# Interface changes in a minibinder against a Lentisphaera HPr-related protein

Target sequence: MNRQIKVTVSNEYGLHARPAAMIVRALGDFESEVLLKTDSEEANCRNILDLMSLAAACGQELDIHANGPDSEDAINKLKDLFESKFGE

Starting binder sequence: SEAERIFRAQMADLNQIISDLRKEVDSLFKSGAIDKKKYDAYRKLISVSPELDSLTLEKQYKANQ

In silico complex, binder last:
Amino acid sequence: MNRQIKVTVSNEYGLHARPAAMIVRALGDFESEVLLKTDSEEANCRNILDLMSLAAACGQELDIHANGPDSEDAINKLKDLFESKFGE
Amino acid sequence: SEAERIFRAQMADLNQIISDLRKEVDSLFKSGAIDKKKYDAYRKLISVSPELDSLTLEKQYKANQ
Repeated sequence: MNRQIKVTVSNEYGLHARPAAMIVRALGDFESEVLLKTDSEEANCRNILDLMSLAAACGQELDIHANGPDSEDAINKLKDLFESKFGE
Repeated sequence: SEAERIFRAQMADLNQIISDLRKEVDSLFKSGAIDKKKYDAYRKLISVSPELDSLTLEKQYKANQ
């Protein structure tokens, strides 16, 4: 099942190591493949280095793409992380 | 205090994340999975992040005082 939503980075320093680690850890409960996409790049949400390399900053809009049997739950989990500013 | 325990735990977790990243990048280069250009870029990325992450945790600690 393919699912896609838009999120905005709202934590002050963006996708640095701690938020990236939170994303990777959150997906440990899910089977779906999940990607974050910008206009020019994409990152595998299970790869902390990919996520950090996006260099996504506060205010930047990203697309989350999820494909798999639990894609709705996985994408909602990540949506919650972004909306909570990664607890920052 | 409780705030101090949370802060120390968060800082320890951050240090572990950075340590694991350095080990992973070194392993990927040694195995040939990434080239030297990618290795250098990843090492630089990992070297910058700890300062930003620490500032975030310090702000949260101060806010909880």

The target is an HPr-related phosphotransferase system protein from Lentisphaera. The 65-residue binder lays two helices across a site that includes a hydrophobic patch (target Ile48, Leu49 and Met52), a basic stretch (target His16 to Arg25) and a rim of loops (target Glu12, Tyr13, Gly87 and Glu88). All structures and outcomes here are computed, not measured. Each design is made from and compared with the baseline, the best design up to that point.

## The rim and the basic stretch

L55I changes a binder leucine on helix 2 that only grazes target Tyr13. The design scores level with the starting baseline and is set aside. Ile55 rests more fully on the ring, without evident benefit.

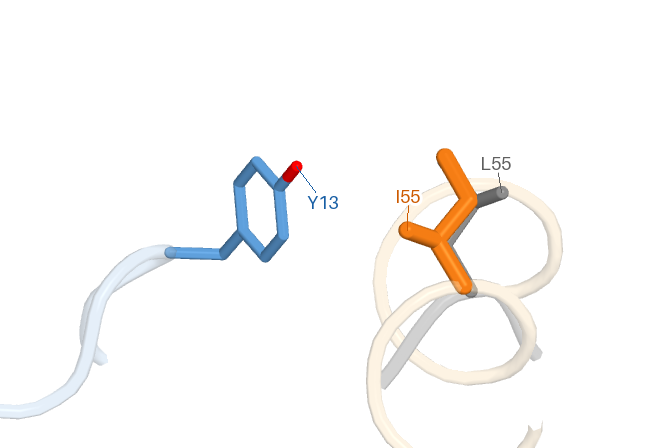
Binder change L55I beside target Tyr13, with the old side chain in gray, the new one in orange and the target in blue. Dashes in these pictures mark polar contacts in a single prediction; a bond that most other predictions lack is treated as absent in the text.

D13R reverses the charge of binder Asp13 on helix 1, which forms a salt bridge with target Arg25. The prediction is essentially unchanged, and the baseline stands. Arg13 lies against Arg25 despite their like charges, and the binder shifts, bringing its Leu14 onto target Ala21 and Met22. New packing may offset the lost bridge and other lost contacts.

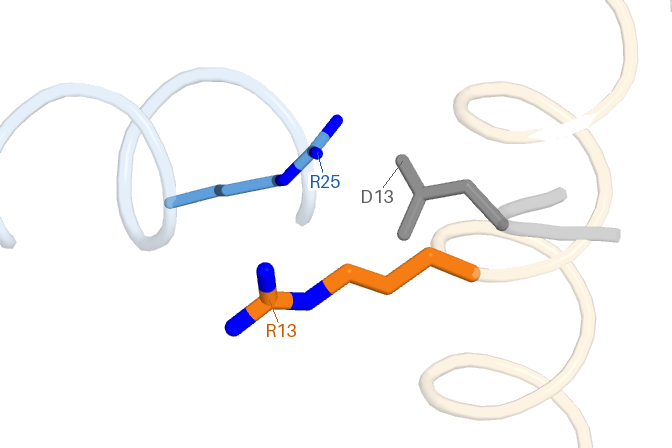
D13R near target Arg25, with the old binder overlaid on the new pose.

## The hydrophobic patch, the center and the target's C-terminus

L21F+T56Y enlarges binder Leu21, which sits on target Ile48 and Leu49, and binder Thr56, which touches target Glu88. The pair scores far below the baseline. The binder can no longer be placed reliably. Crowding by either ring is plausible, but their effects cannot be separated.

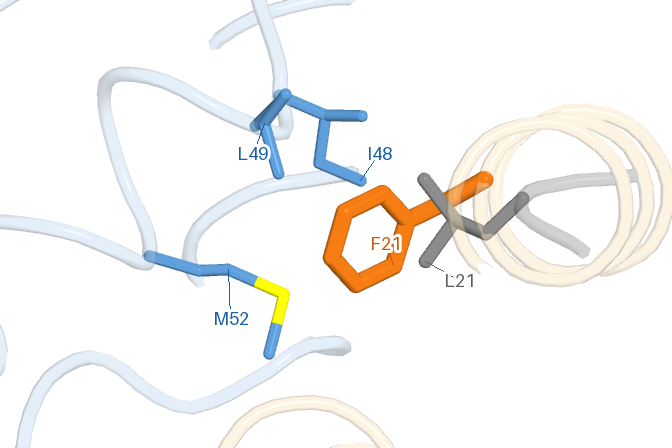
L21F with target Ile48, Leu49 and Met52.

S49A removes the hydroxyl through which binder Ser49, on helix 2 at the center of the interface, hydrogen-bonds to the backbone of target Ala17. This design comes out far ahead in the prediction and becomes the baseline. Ala49 only brushes target His16, Ala17 and Met52, but binder Leu14 and Ile17 now reach target Arg18, and binder Leu52 reaches His16. Burying the hydroxyl may have cost more in lost hydration than its hydrogen bond repaid.

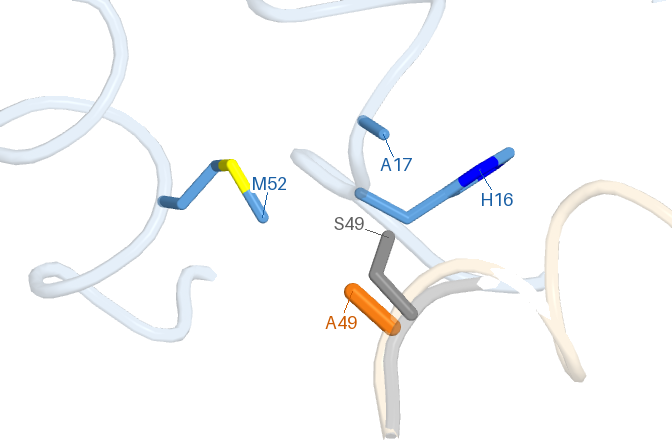
S49A among target His16, Ala17 and Met52.

Q60M replaces binder Gln60, which hydrogen-bonds from late in helix 2 to the backbone of target Gly87. The change is computed to be strongly unfavorable. Met60 scarcely meets Gly87, the pose shifts, and binder Ile17 and Val25 lose packing. The glutamine amide probably holds this end of the helix in register, which a nonpolar side chain cannot do.

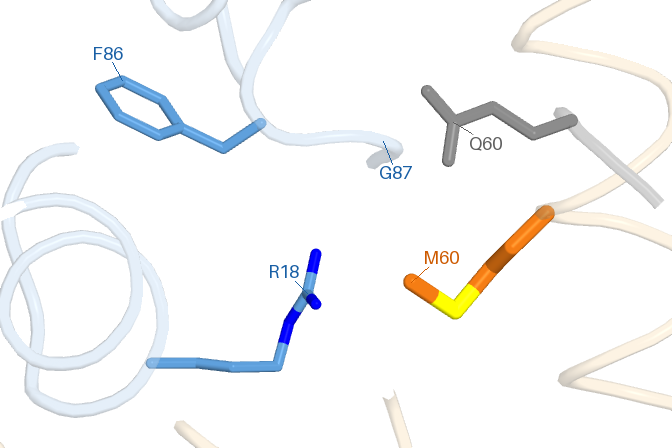
Q60M with target Arg18, Phe86 and Gly87, the old binder superposed on the new pose.

I17T+L21F alters helix 1, where binder Ile17 contacts target Arg18 and Ala21, and binder Leu21 contacts target Ile48 and Leu49. The design falls far behind, and no dependable pose emerges. Threonine offers less hydrophobic surface, and phenylalanine needs more room. Both designs containing L21F fare badly, which casts suspicion on it without isolating it.

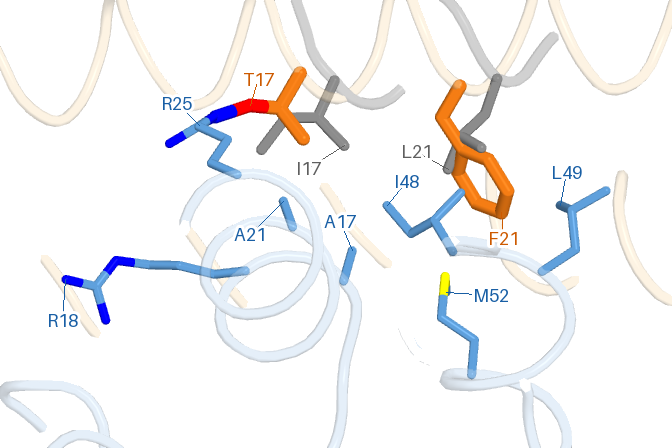
I17T+L21F facing target Arg18, Ala21, Ile48, Leu49 and their neighbors.

Y42L removes the helix 2 ring that binder Tyr42 lays on target Leu49. It scores far below the baseline, with the binder's placement left uncertain. Leucine is hydrophobic but may lack the reach and flat surface needed here.

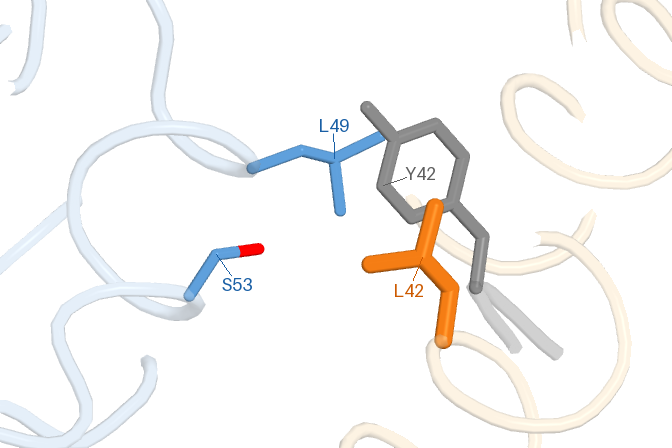
Y42L beside target Leu49 and Ser53.

A49S+E51K restores serine at binder Ala49, which lightly touches target His16, Ala17 and Met52, and reverses the charge of binder Glu51, which has no stable target partner. The design comes out behind. Ser49 regains its bond to the Ala17 backbone, binder Asp53 loses its own, and binder Leu14 and Ile17 leave target Arg18. Lys51 also finds no partner, so the serine is the likelier cause.

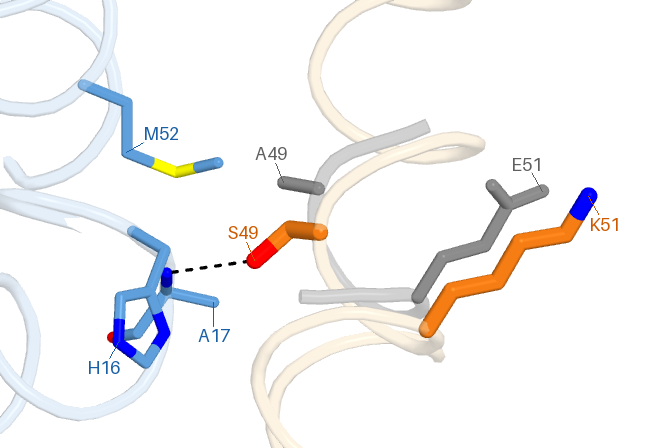
A49S+E51K with target His16, Ala17 and Met52.

A49Y+L57Y puts tyrosines in place of the lightly engaged binder Ala49 and of binder Leu57, which lies along target Arg18. The combination is computed to be highly unfavorable. Tyr49 leans on target His16, Tyr57 makes no lasting contact, and binder Asp53 loses its hold on target Ala17. Bulk at the center, lost Arg18 packing or both could be responsible.

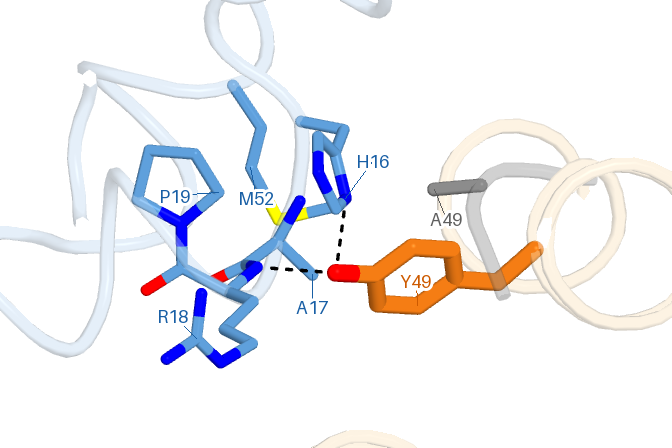
A49Y near target His16, Ala17, Arg18, Pro19 and Met52.

K59H+Q60R changes binder Lys59, salt-bridged to target Glu12, and binder Gln60, bonded to the target Gly87 backbone. The result scores far below the baseline, which still carries only S49A. Arg60 keeps the backbone bond and lies against target Gly87 and Glu88, whereas His59 has no steady partner. Losing the salt bridge to a shorter, mostly neutral histidine is a plausible cause, although arginine may contribute.

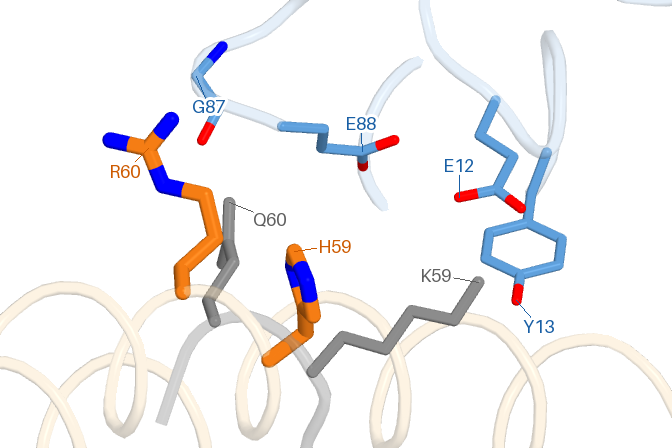
K59H+Q60R with target Glu12, Tyr13, Gly87 and Glu88.

## Helix 2 from target Met52 to the rim

A49Q+L52F lengthens binder Ala49, in glancing contact with target His16, Ala17 and Met52, and enlarges binder Leu52, which rests on target Tyr13 and His16. The design scores above the baseline and replaces it. Gln49 packs against target Met52 and hydrogen-bonds to its backbone, while Phe52 keeps the leucine's partners. Binder Leu21 also reaches Met52, and binder Lys59 bonds to Tyr13. Glutamine may pay for its burial by adding packing to a hydrogen bond, and phenylalanine may suit the neighboring rings, but neither can be credited alone.

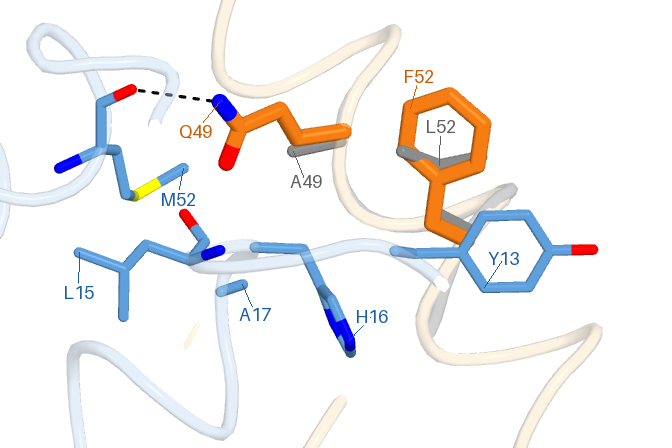
A49Q+L52F against target Tyr13, Leu15, His16, Ala17 and Met52.

L45F enlarges binder Leu45, which contacts target Met52 and Ser53. It comes out far behind in the prediction. Phe45 keeps both partners, but binder Gln49 loses its bond to the Met52 backbone, suggesting that the ring disturbs the fit one helical turn away.

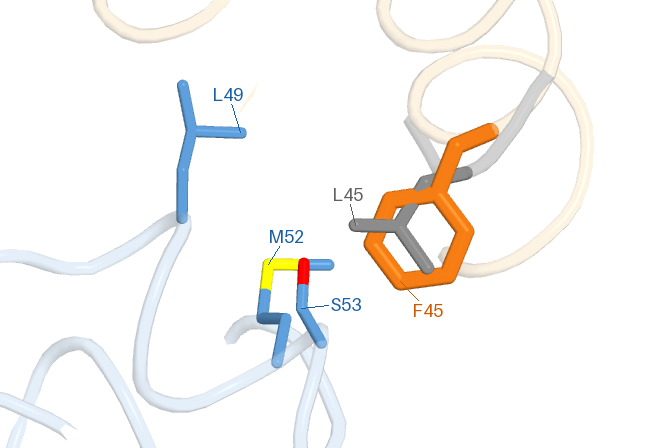
L45F with target Leu49, Met52 and Ser53.

L55I returns on a baseline where binder Leu55 already packs against target Tyr13. This time it is computed to be favorable and is carried forward. Ile55 stays on Tyr13, while binder Lys59 loses its hydrogen bond to that residue. These contacts do not explain the gain, though the contrast with the earlier L55I suggests a dependence on neighbors such as binder Phe52.

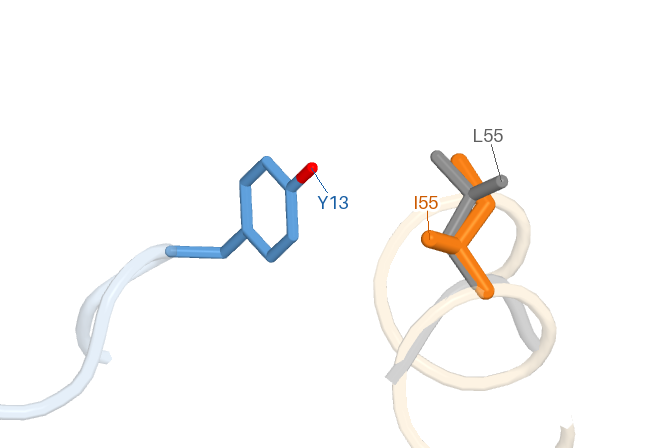
L55I next to target Tyr13.

R43Q+Q60M changes binder Arg43, which has no persistent target contact, and binder Gln60, the partner of the target Gly87 backbone. The design scores far below the baseline. Neither new residue engages the target steadily, and a shift in pose takes binder Gln10, Asp13 and Ile17 off target Arg18. Given its earlier result alone, Q60M is the probable cause.

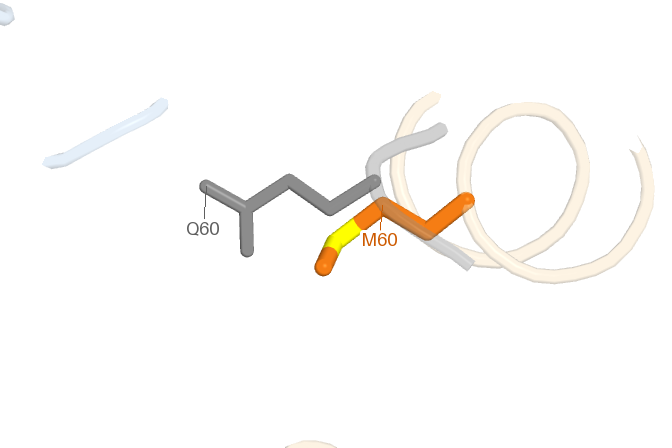
Q60M with the old binder overlaid on the new pose and no target residue near enough to draw.

Q49S shortens binder Gln49, which packs against target Met52 and bonds to its backbone. The change is computed to be strongly unfavorable. Ser49 bonds to the target Ala17 backbone instead, and binder Gln10, Asp13 and Leu14 lose their contacts with target Arg18. Serine here again accompanies poorer engagement of Arg18, so the location of a hydrogen bond seems to matter more than its mere presence.

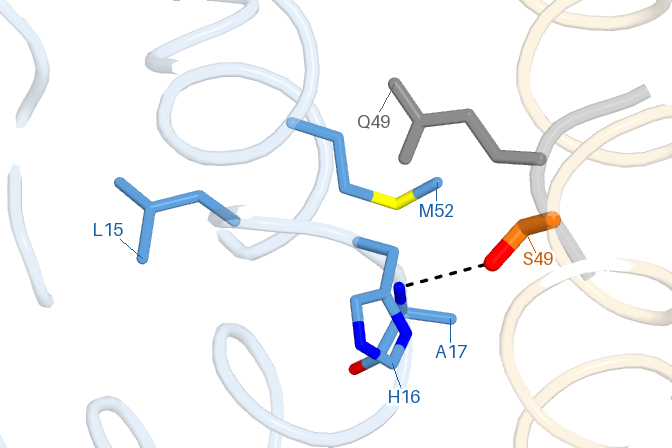
Q49S among target Leu15, His16, Ala17 and Met52.

L45N puts a polar amide where binder Leu45 touches target Met52. The design comes out far behind. Asn45 contacts target His16 and Met52 and bonds to the target Ala17 backbone, while the binder shifts and helix 1 loses contacts with target Arg18. The amide may satisfy its need for a polar partner by drawing the binder out of register.

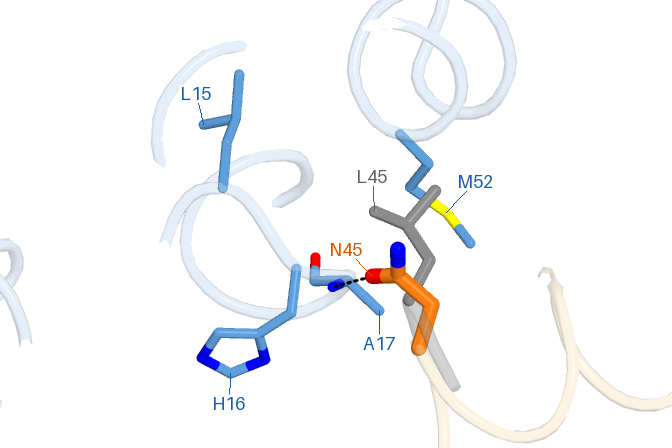
L45N with target Leu15, His16, Ala17 and Met52, the old binder superposed on the new pose.

## The whole interface

The best design carries S49Q+L52F+L55I relative to the start. It scores far above the starting binder, and its interface is predicted with confidence.

Final binder sequence: SEAERIFRAQMADLNQIISDLRKEVDSLFKSGAIDKKKYDAYRKLISVQPEFDSITLEKQYKANQ

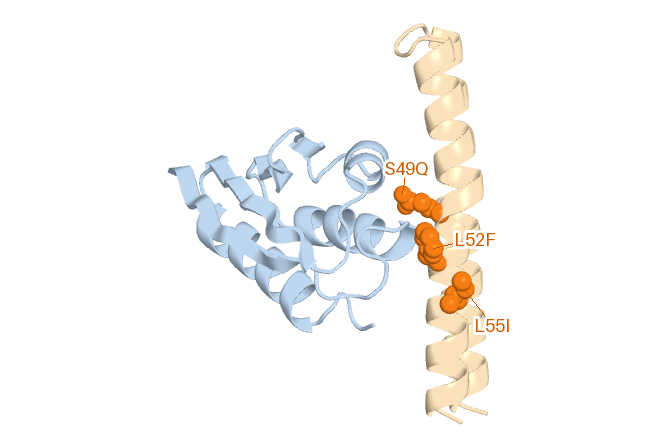
The final complex, with the target in pale blue, the binder in pale orange and side chains that differ from the start as orange spheres.

The predictions favor closely fitted hydrophobic cover for target Ile48, Leu49 and Met52, supplied by binder Leu21, Val25, Tyr42, Leu45 and Ile46. At the center, they favor glutamine or alanine over serine at binder position 49, with Gln49 scoring best alongside Phe52 and Ile55, which both rest on target Tyr13. Binder Asp53, never varied, bonds to target His16 and the backbone of target Ala17 and Arg18. Binder Gln10, Asp13, Leu14, Ile17 and Leu57 surround Arg18. At the rim, the favored binder residues are Gln60 for the target Gly87 backbone and, less certainly, a positive Lys59 opposite target Glu12.

On the binder, the predictions disfavor serine at 49, leucine at 42, phenylalanine or asparagine at 45, and methionine at 60. Aromatic residues at 21, 49, 56 and 57 and threonine at 17 also appear in poorly scoring designs, although only as parts of paired changes.